# A nanobody against a KTSC domain-containing protein

The target is a KTSC domain-containing protein from Rathayibacter sp. VKM Ac-2801.

Target sequence: MNRNRVVSSNVAEVGYDPTTKILEVAFVNGGVYQYLDIPGPLYDELITAPSIGRYLHARIKNAGYTVLRLA

Starting nanobody, numbered sequentially along the chain: QVQLVESGGGLVQAGASLRLSCAASGSISTSGINVMGWYRQAPGKQRELVAAILLGSGYTNYADSVKGRFTISRDRAKNMVYLQMNSLKPEDTAVYYCNFRSISSGGGEESWGQGTQVTVSS

Predicted complex (target, then binder):
């Protein structure tokens, strides 16, 4: 999946495919993860949040979406 | 780099309205996702999000404390973002900062304006 760089202390890149609803996240300290079944509005809220990293932890990682580690 | 210039701050009484403007200039990626917004910082407090907008789609995000009173909008042709602030309260007193963030393959970018003072007297 194509990813783009973001300004964050712990998230390096994000990518989102609205057709498959897969959010892909590359972390600064390593690790690449895919979160499945992410609605488009949730992605829009993530990228407008004051902290992408805090939003990801609070609303996506802790919300029970299926996650896959790619690296 | 993106440069930001805010305007529209001032001293008003509670219940009044103000409109802040932010002009963005410089190298703005047309292929990336560009986010502009307003943050504010009161004395002795941390800077907090007020409102943000995706320049491309127009999606907006508001802090709970300003929902229904503040409206963020954009003029894509002029790279301008506006904050309409209605029903102002003394608690809205702060320095308001314009923010730009990009999400692009060329690299993430963030810029801040110098700030504009908004003071709401009771």
């Amino acid at each position: 999946m194509n990813r783009n760089r973001v300004v964050s202390s712990n998230v390096a890149e994000v990518g989102y495919d609205p057709t498959t609803k897969i959010l892909e996240v590359a972390f600064v300290n390593g690790g690449v993860y895919q979160y499945l079944d992410i609605p488009g509005p949730l992605y829009d809220e993530l990228i407008t949040a004051p902290s992408i990293g805090r939003y990801l932890h609070a609303r996506i990682k802790n919300a029970g979406y299926t996650v896959l580690r790619l690296a | 780099q993106v440069q930001l210039v805010e305007s529209g701050g001032g001293l008003v009484q509670a219940g009044a309205s103000l409109r802040l403007s932010c002009a963005a200039s410089g190298s703005i990626s047309t292929s990336g996702i560009n986010v502009m917004g307003w943050y504010r910082q009161a004395p002795g407090k941390q800077r907090e999000l007020v409102a943000a907008i995706l320049l491309g789609s127009g999606y907006t995000n508001y802090a709970d404390s300003v929902k229904g009173r503040f409206t963020i909008s954009r003029d894509r042709a002029k790279n301008m973002v506006y904050l309409q602030m209605n029903s102002l309260k003394p608690e809205d007193t702060a320095v308001y900062y314009c923010n730009f963030r990009s999400i692009s393959s060329g690299g993430g970018e963030e810029s801040w304006g110098q700030g504009t003072q908004v003071t709401v007297s009771s």

All structures and changes in binding described here are computed predictions rather than measurements.

Trial 1. Ser105Ala, in the binder's CDR3, leaves the modelled interface about the same. Both residues hydrogen-bond to target Asn4 through their backbone, which probably explains why the serine hydroxyl is dispensable. The starting sequence remains the working design.

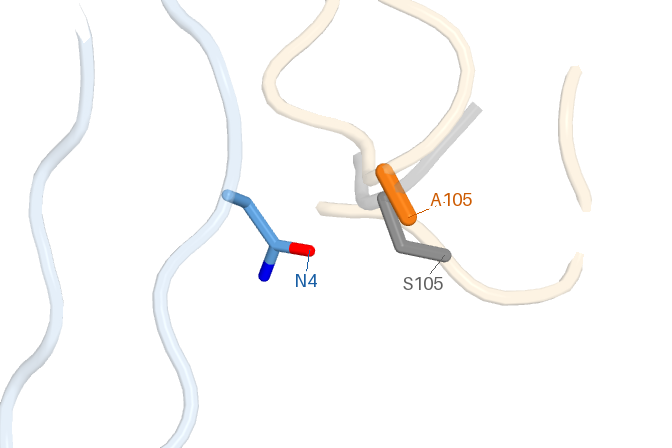
Ser105Ala beside target Asn4, with the old side chain in gray, the new one in orange and target residues in blue. In every panel, a dashed line is a polar contact in that particular model; some don't hold up in repeat predictions, and the text doesn't count them.

Trial 2. Gly106Asp, next along CDR3, makes no appreciable difference and is not kept. Glycine has no steady contact with the target, and aspartate only grazes target Arg5. Despite their opposite charges, no salt bridge appears.

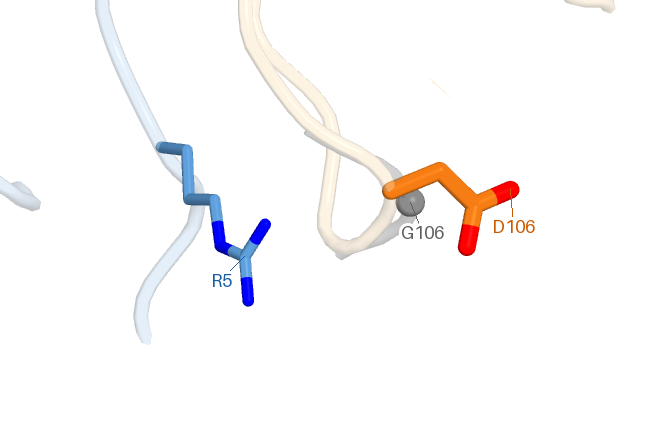
Gly106Asp with target Arg5.

Trial 3. With Tyr59Phe in CDR2, the modelled interface improves. Either ring lies against target Asp44, Glu45 and Thr48 on a helix, so the contacts alone do not explain the gain. Removing a hydroxyl with no hydrogen-bond partner on the target may make the ring easier to bury. Phe59 enters the working design.

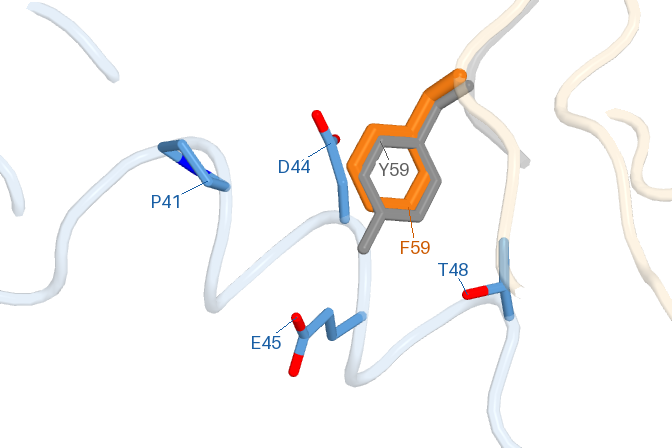
Tyr59Phe with target Pro41, Asp44, Glu45 and Thr48.

Trial 4. Asn61Ser, also in CDR2, causes the modelled interface to deteriorate. Asparagine hydrogen-bonds to target Thr48, whereas the shorter serine bonds to target Glu45. The bonds are apparently not interchangeable, and the one to Thr48 may seat the binder better on the helix. Asn61 stays.

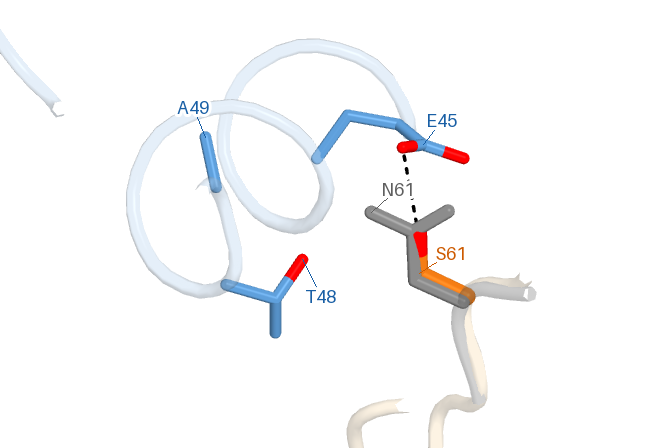
Asn61Ser with target Glu45, Thr48 and Ala49.

Trial 5. Gly107Trp in CDR3 worsens the modelled interface and is dropped. Glycine brushes target Arg5, but tryptophan finds no lasting partner, and binder Arg101 loses its hydrogen bond to the backbone of target Ile47. The large ring may disturb the loop while offering nothing in return.

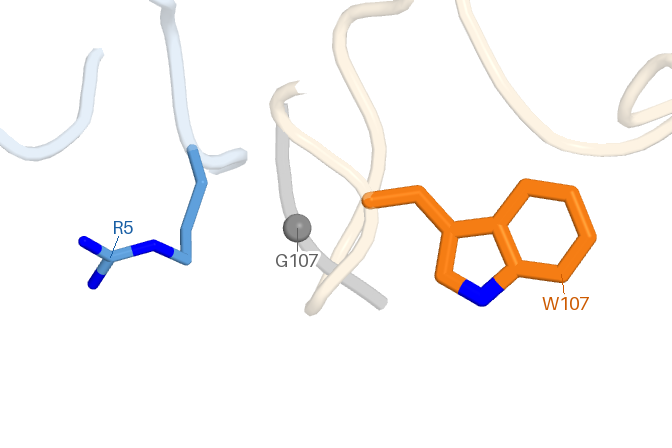
Gly107Trp with target Arg5.

Trial 6. Ile103Tyr in CDR3 improves the modelled interface and joins the working design. Isoleucine touches target Asn4, Val6 and Ile47, while tyrosine reaches Arg5, Val6 and Val7 in the target's N-terminal loop, along with its helical residues Ile47 and Ile52. The ring probably fills this largely hydrophobic site more completely. The gain comes even though binder Arg101 loses its bond to the backbone of target Ile47.

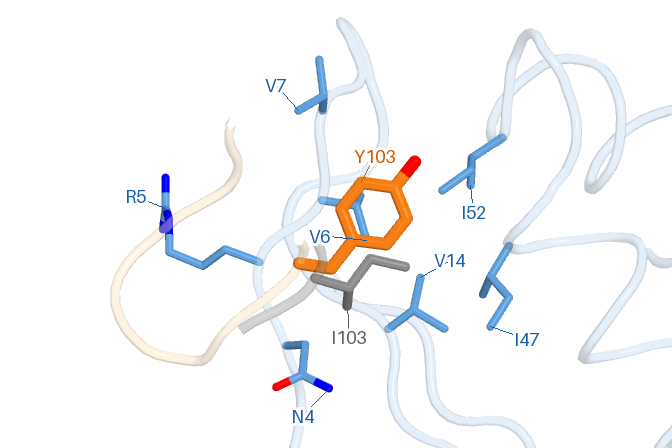
Ile103Tyr among target Asn4, Arg5, Val6, Val7, Ile47 and Ile52.

Trial 7. After Gly108Asn in CDR3, the modelled interface is essentially unchanged. Glycine skims target Arg5, Val6 and Val7, whereas asparagine rests against the valines and hydrogen-bonds to the Val6 backbone. Meanwhile, binder Tyr103 loses contact with target Ile47, which may cancel the benefit. Gly108 is retained.

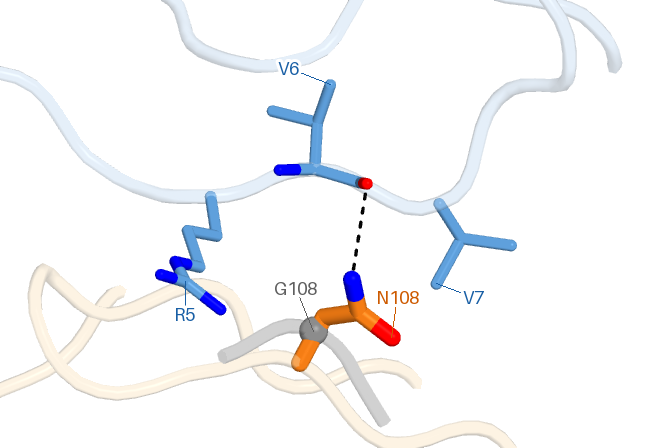
Gly108Asn with target Arg5, Val6 and Val7.

Trial 8. With Gly108Asp, the modelled interface deteriorates sharply, and the substitution is discarded. The binder cannot be placed reliably, so there are no new contacts to interpret. Since the similarly sized asparagine is tolerated, charge is the likelier problem: a carboxylate would be costly to strip of water beside target Val6 and Val7.

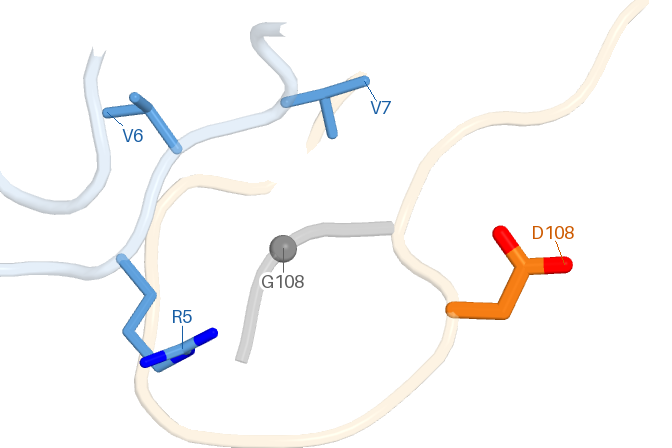
Gly108Asp laid onto the earlier design's pose, with target Arg5, Val6 and Val7.

Trial 9. Asn61Phe in CDR2 makes the modelled interface far worse. The hydrogen bond to target Thr48 gives way to a ring contact with target Glu45. Binder Phe59 picks up contact with Thr48, but binder Glu110 parts from target Val7. As with serine, losing the Thr48 bond is a plausible cause, perhaps compounded here by bulk. Asn61 is kept.

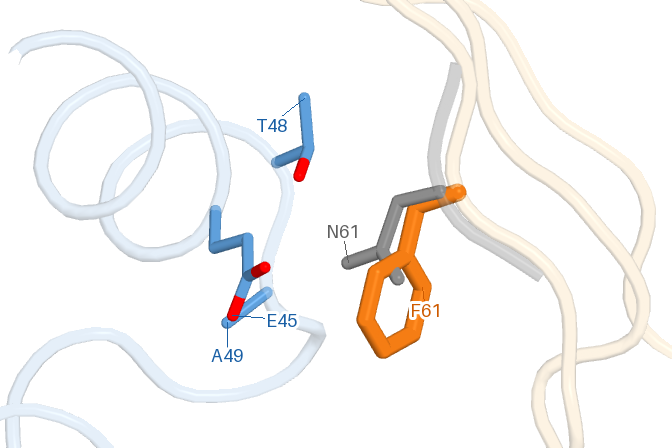
Asn61Phe with target Glu45, Thr48 and Ala49.

Trial 10. Leu54Pro in CDR2 and Glu109Tyr in CDR3 together bring a large deterioration, and neither is kept. Leucine covers target Asp44, Ile47 and Thr48, while proline reaches only Thr48. Binder residue 109 just grazes target Val7 in either form. Elsewhere, binder Phe59 gains contact with target Thr48, and binder Tyr103 loses target Arg5. Proline's reduced coverage and constrained backbone make it the likelier cause, but the pair cannot be separated.

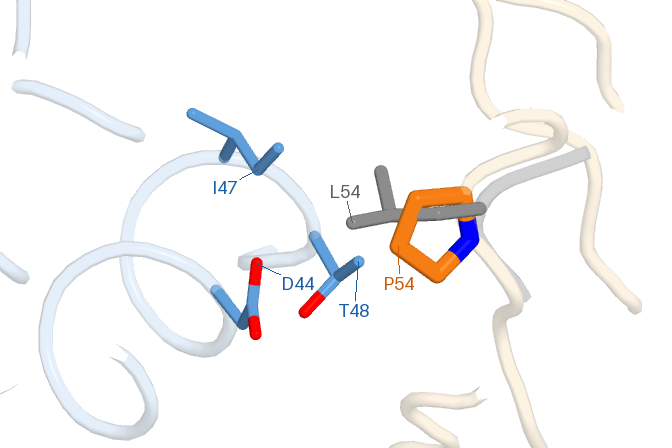
Leu54Pro with target Asp44, Ile47 and Thr48.

Trial 11. Under Tyr103Asn in CDR3, the modelled interface deteriorates severely. Where tyrosine spans target Arg5, Val6, Val7, Ile47 and Ile52, asparagine meets only Val6. Binder Arg101 regains its bond to the backbone of target Ile47 without rescuing the design. A small polar amide seems a poor match for this nonpolar site, and Tyr103 stays.

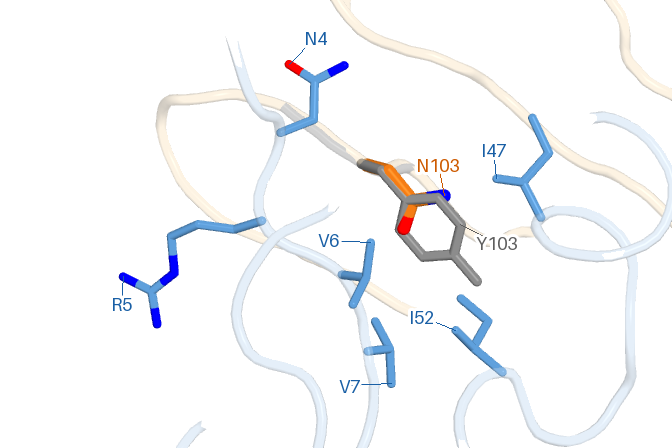
Tyr103Asn among target Asn4, Arg5, Val6, Val7, Ile47 and Ile52.

Trial 12. Ser104Asn in CDR3 gives a poorer modelled interface and is set aside. The main-chain hydrogen bond to the backbone of target Arg5 survives, but neighbouring binder Tyr103 no longer lies against that arginine. The longer side chain may shift the loop enough to unsettle the ring.

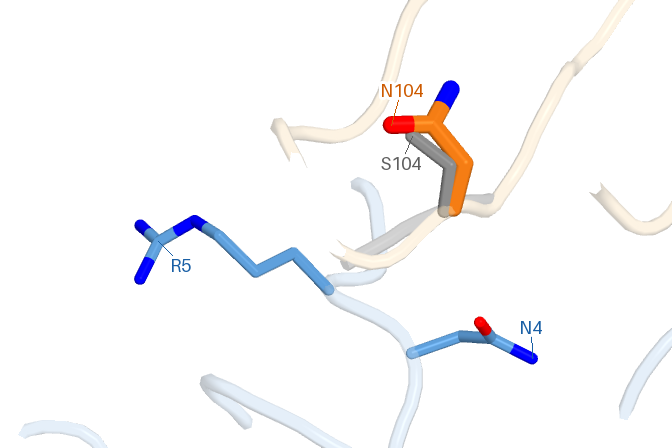
Ser104Asn with target Asn4 and Arg5.

Trial 13. With Val35Ile in CDR1, the modelled interface improves, and the working design takes up the substitution. Valine sits against target Thr48, while isoleucine makes only glancing contact with target Ile47 and Thr48. A slightly larger aliphatic group is chemically reasonable beside these residues, but such light contacts do not account for the gain.

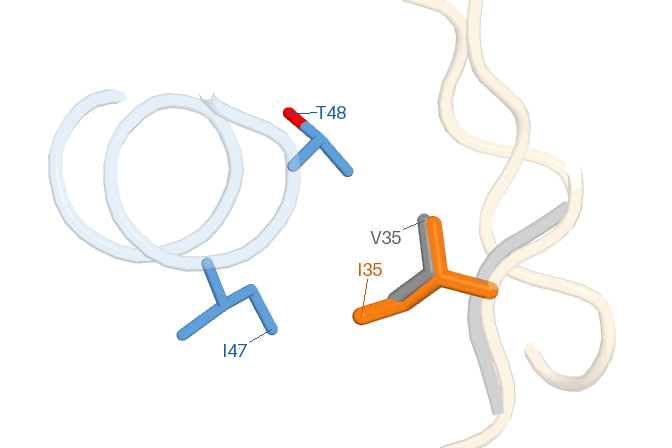
Val35Ile with target Ile47 and Thr48.

Trial 14. Gly108Pro in CDR3 makes the modelled interface deteriorate greatly. Proline lies more firmly than glycine against target Arg5, Val6 and Val7, yet binder Glu110 loses its contact with Val7. The rigid ring may force a loop shape that costs more than the closer fit returns. Glycine remains.

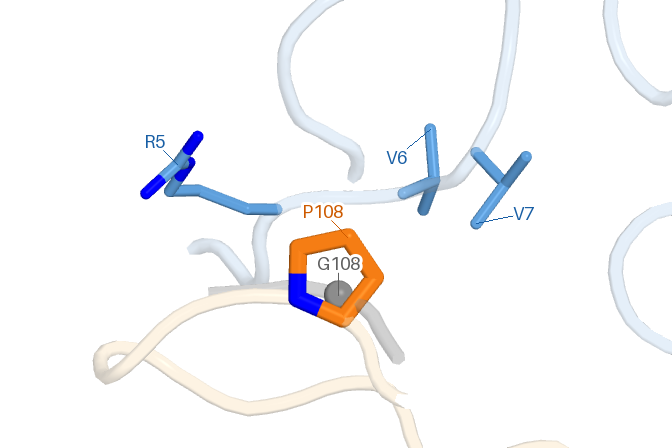
Gly108Pro with target Arg5, Val6 and Val7.

Trial 15. When Asn61Arg in CDR2 is combined with Tyr103Leu in CDR3, the modelled interface deteriorates. Arginine still touches target Thr48 but hydrogen-bonds to the backbone of target Glu45 instead. Leucine holds target Val6 and Ile47 while giving up Val7 and Ile52. Binder Phe59 gains contact with target Thr48, and binder Arg101 bonds again to the backbone of target Ile47, but these do not compensate. Either substitution could be responsible, and both are dropped.

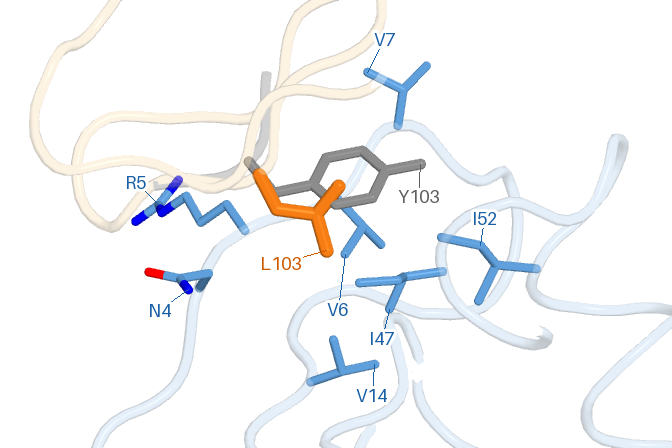
Tyr103Leu among target Arg5, Val6, Val7, Ile47 and Ile52.

Trial 16. Leu54Ile in CDR2 and Ser104Thr in CDR3 jointly improve the modelled interface, and both are carried forward. Isoleucine preserves leucine's contacts with target Asp44, Ile47 and Thr48, and threonine preserves the backbone bond with target Arg5. Binder Ile35 now settles against target Ile47. Both new residues are beta-branched and may steady the local backbone, though neither can be credited alone.

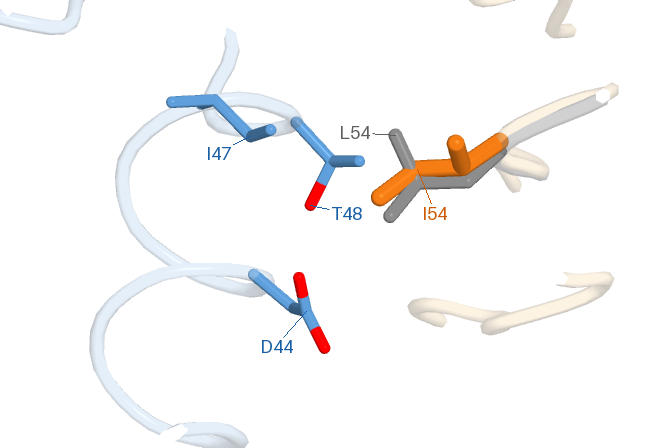
Leu54Ile with target Asp44, Ile47 and Thr48.

Trial 17. Arg101Asp in CDR3 produces a steep deterioration in the modelled interface and is rejected. Arginine hydrogen-bonds to the backbone of target Thr48 and Ala49, at the end of a helix, while the aspartate variant yields no dependable binding arrangement. A short, negative side chain presumably cannot replace a long, positive donor facing backbone carbonyls.

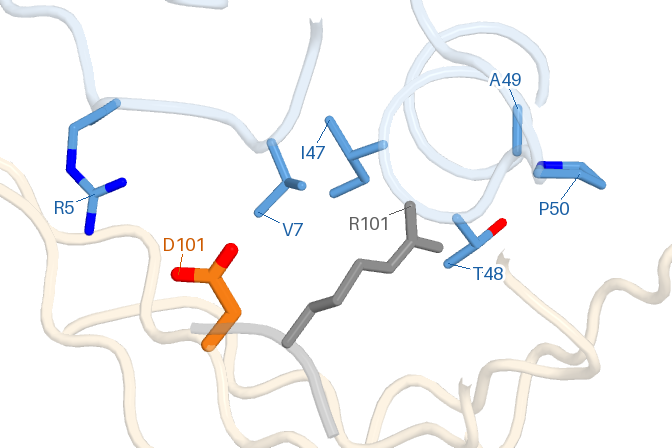
Arg101Asp laid onto the earlier design's pose, with target Ile47, Thr48, Ala49 and Pro50.

The best design is the one from trial 16, carrying Val35Ile, Leu54Ile, Tyr59Phe, Ile103Tyr and Ser104Thr. Its interface is predicted with confidence and is modelled as far better than that of the starting nanobody.

Final sequence: QVQLVESGGGLVQAGASLRLSCAASGSISTSGINIMGWYRQAPGKQRELVAAIILGSGFTNYADSVKGRFTISRDRAKNMVYLQMNSLKPEDTAVYYCNFRSYTSGGGEESWGQGTQVTVSS

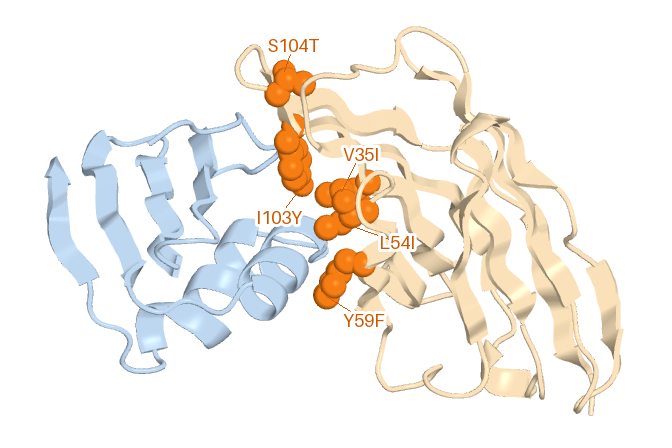
The final complex, with the target in pale blue, the binder in pale orange and side chains that differ from the start as orange spheres.

Against this target, the predictions favor a binder that holds both the helix around Ile47 and Thr48 and the loop from Asn4 to Val7. A large aromatic residue at binder position 103 bridges them, with tyrosine the best of those tried. In the final model it also hydrogen-bonds to the backbone of target Ile47.

Along the helix, the predictions favor nonpolar side chains at binder positions 35, 54 and 59, here isoleucine, isoleucine and phenylalanine. Binder Ile33 and Ala52 extend this surface, and framework Tyr39 and Leu49 meet target Pro50, though none of these is tested. The preferred polar anchors are binder Asn61, bonded to target Thr48, and binder Arg101, bonded to the backbone of target Thr48 and Ala49. The target loop is held by the backbone of binder residues 104 and 105, where small side chains serve: threonine or serine at 104, and serine or alanine at 105.

The predictions disfavor a binder with an acid at 101, a small polar residue at 103, asparagine at 104, tryptophan at 107, aspartate or proline at 108, and possibly proline at 54. They also disfavor replacements at 61 that give up the hydrogen bond to target Thr48.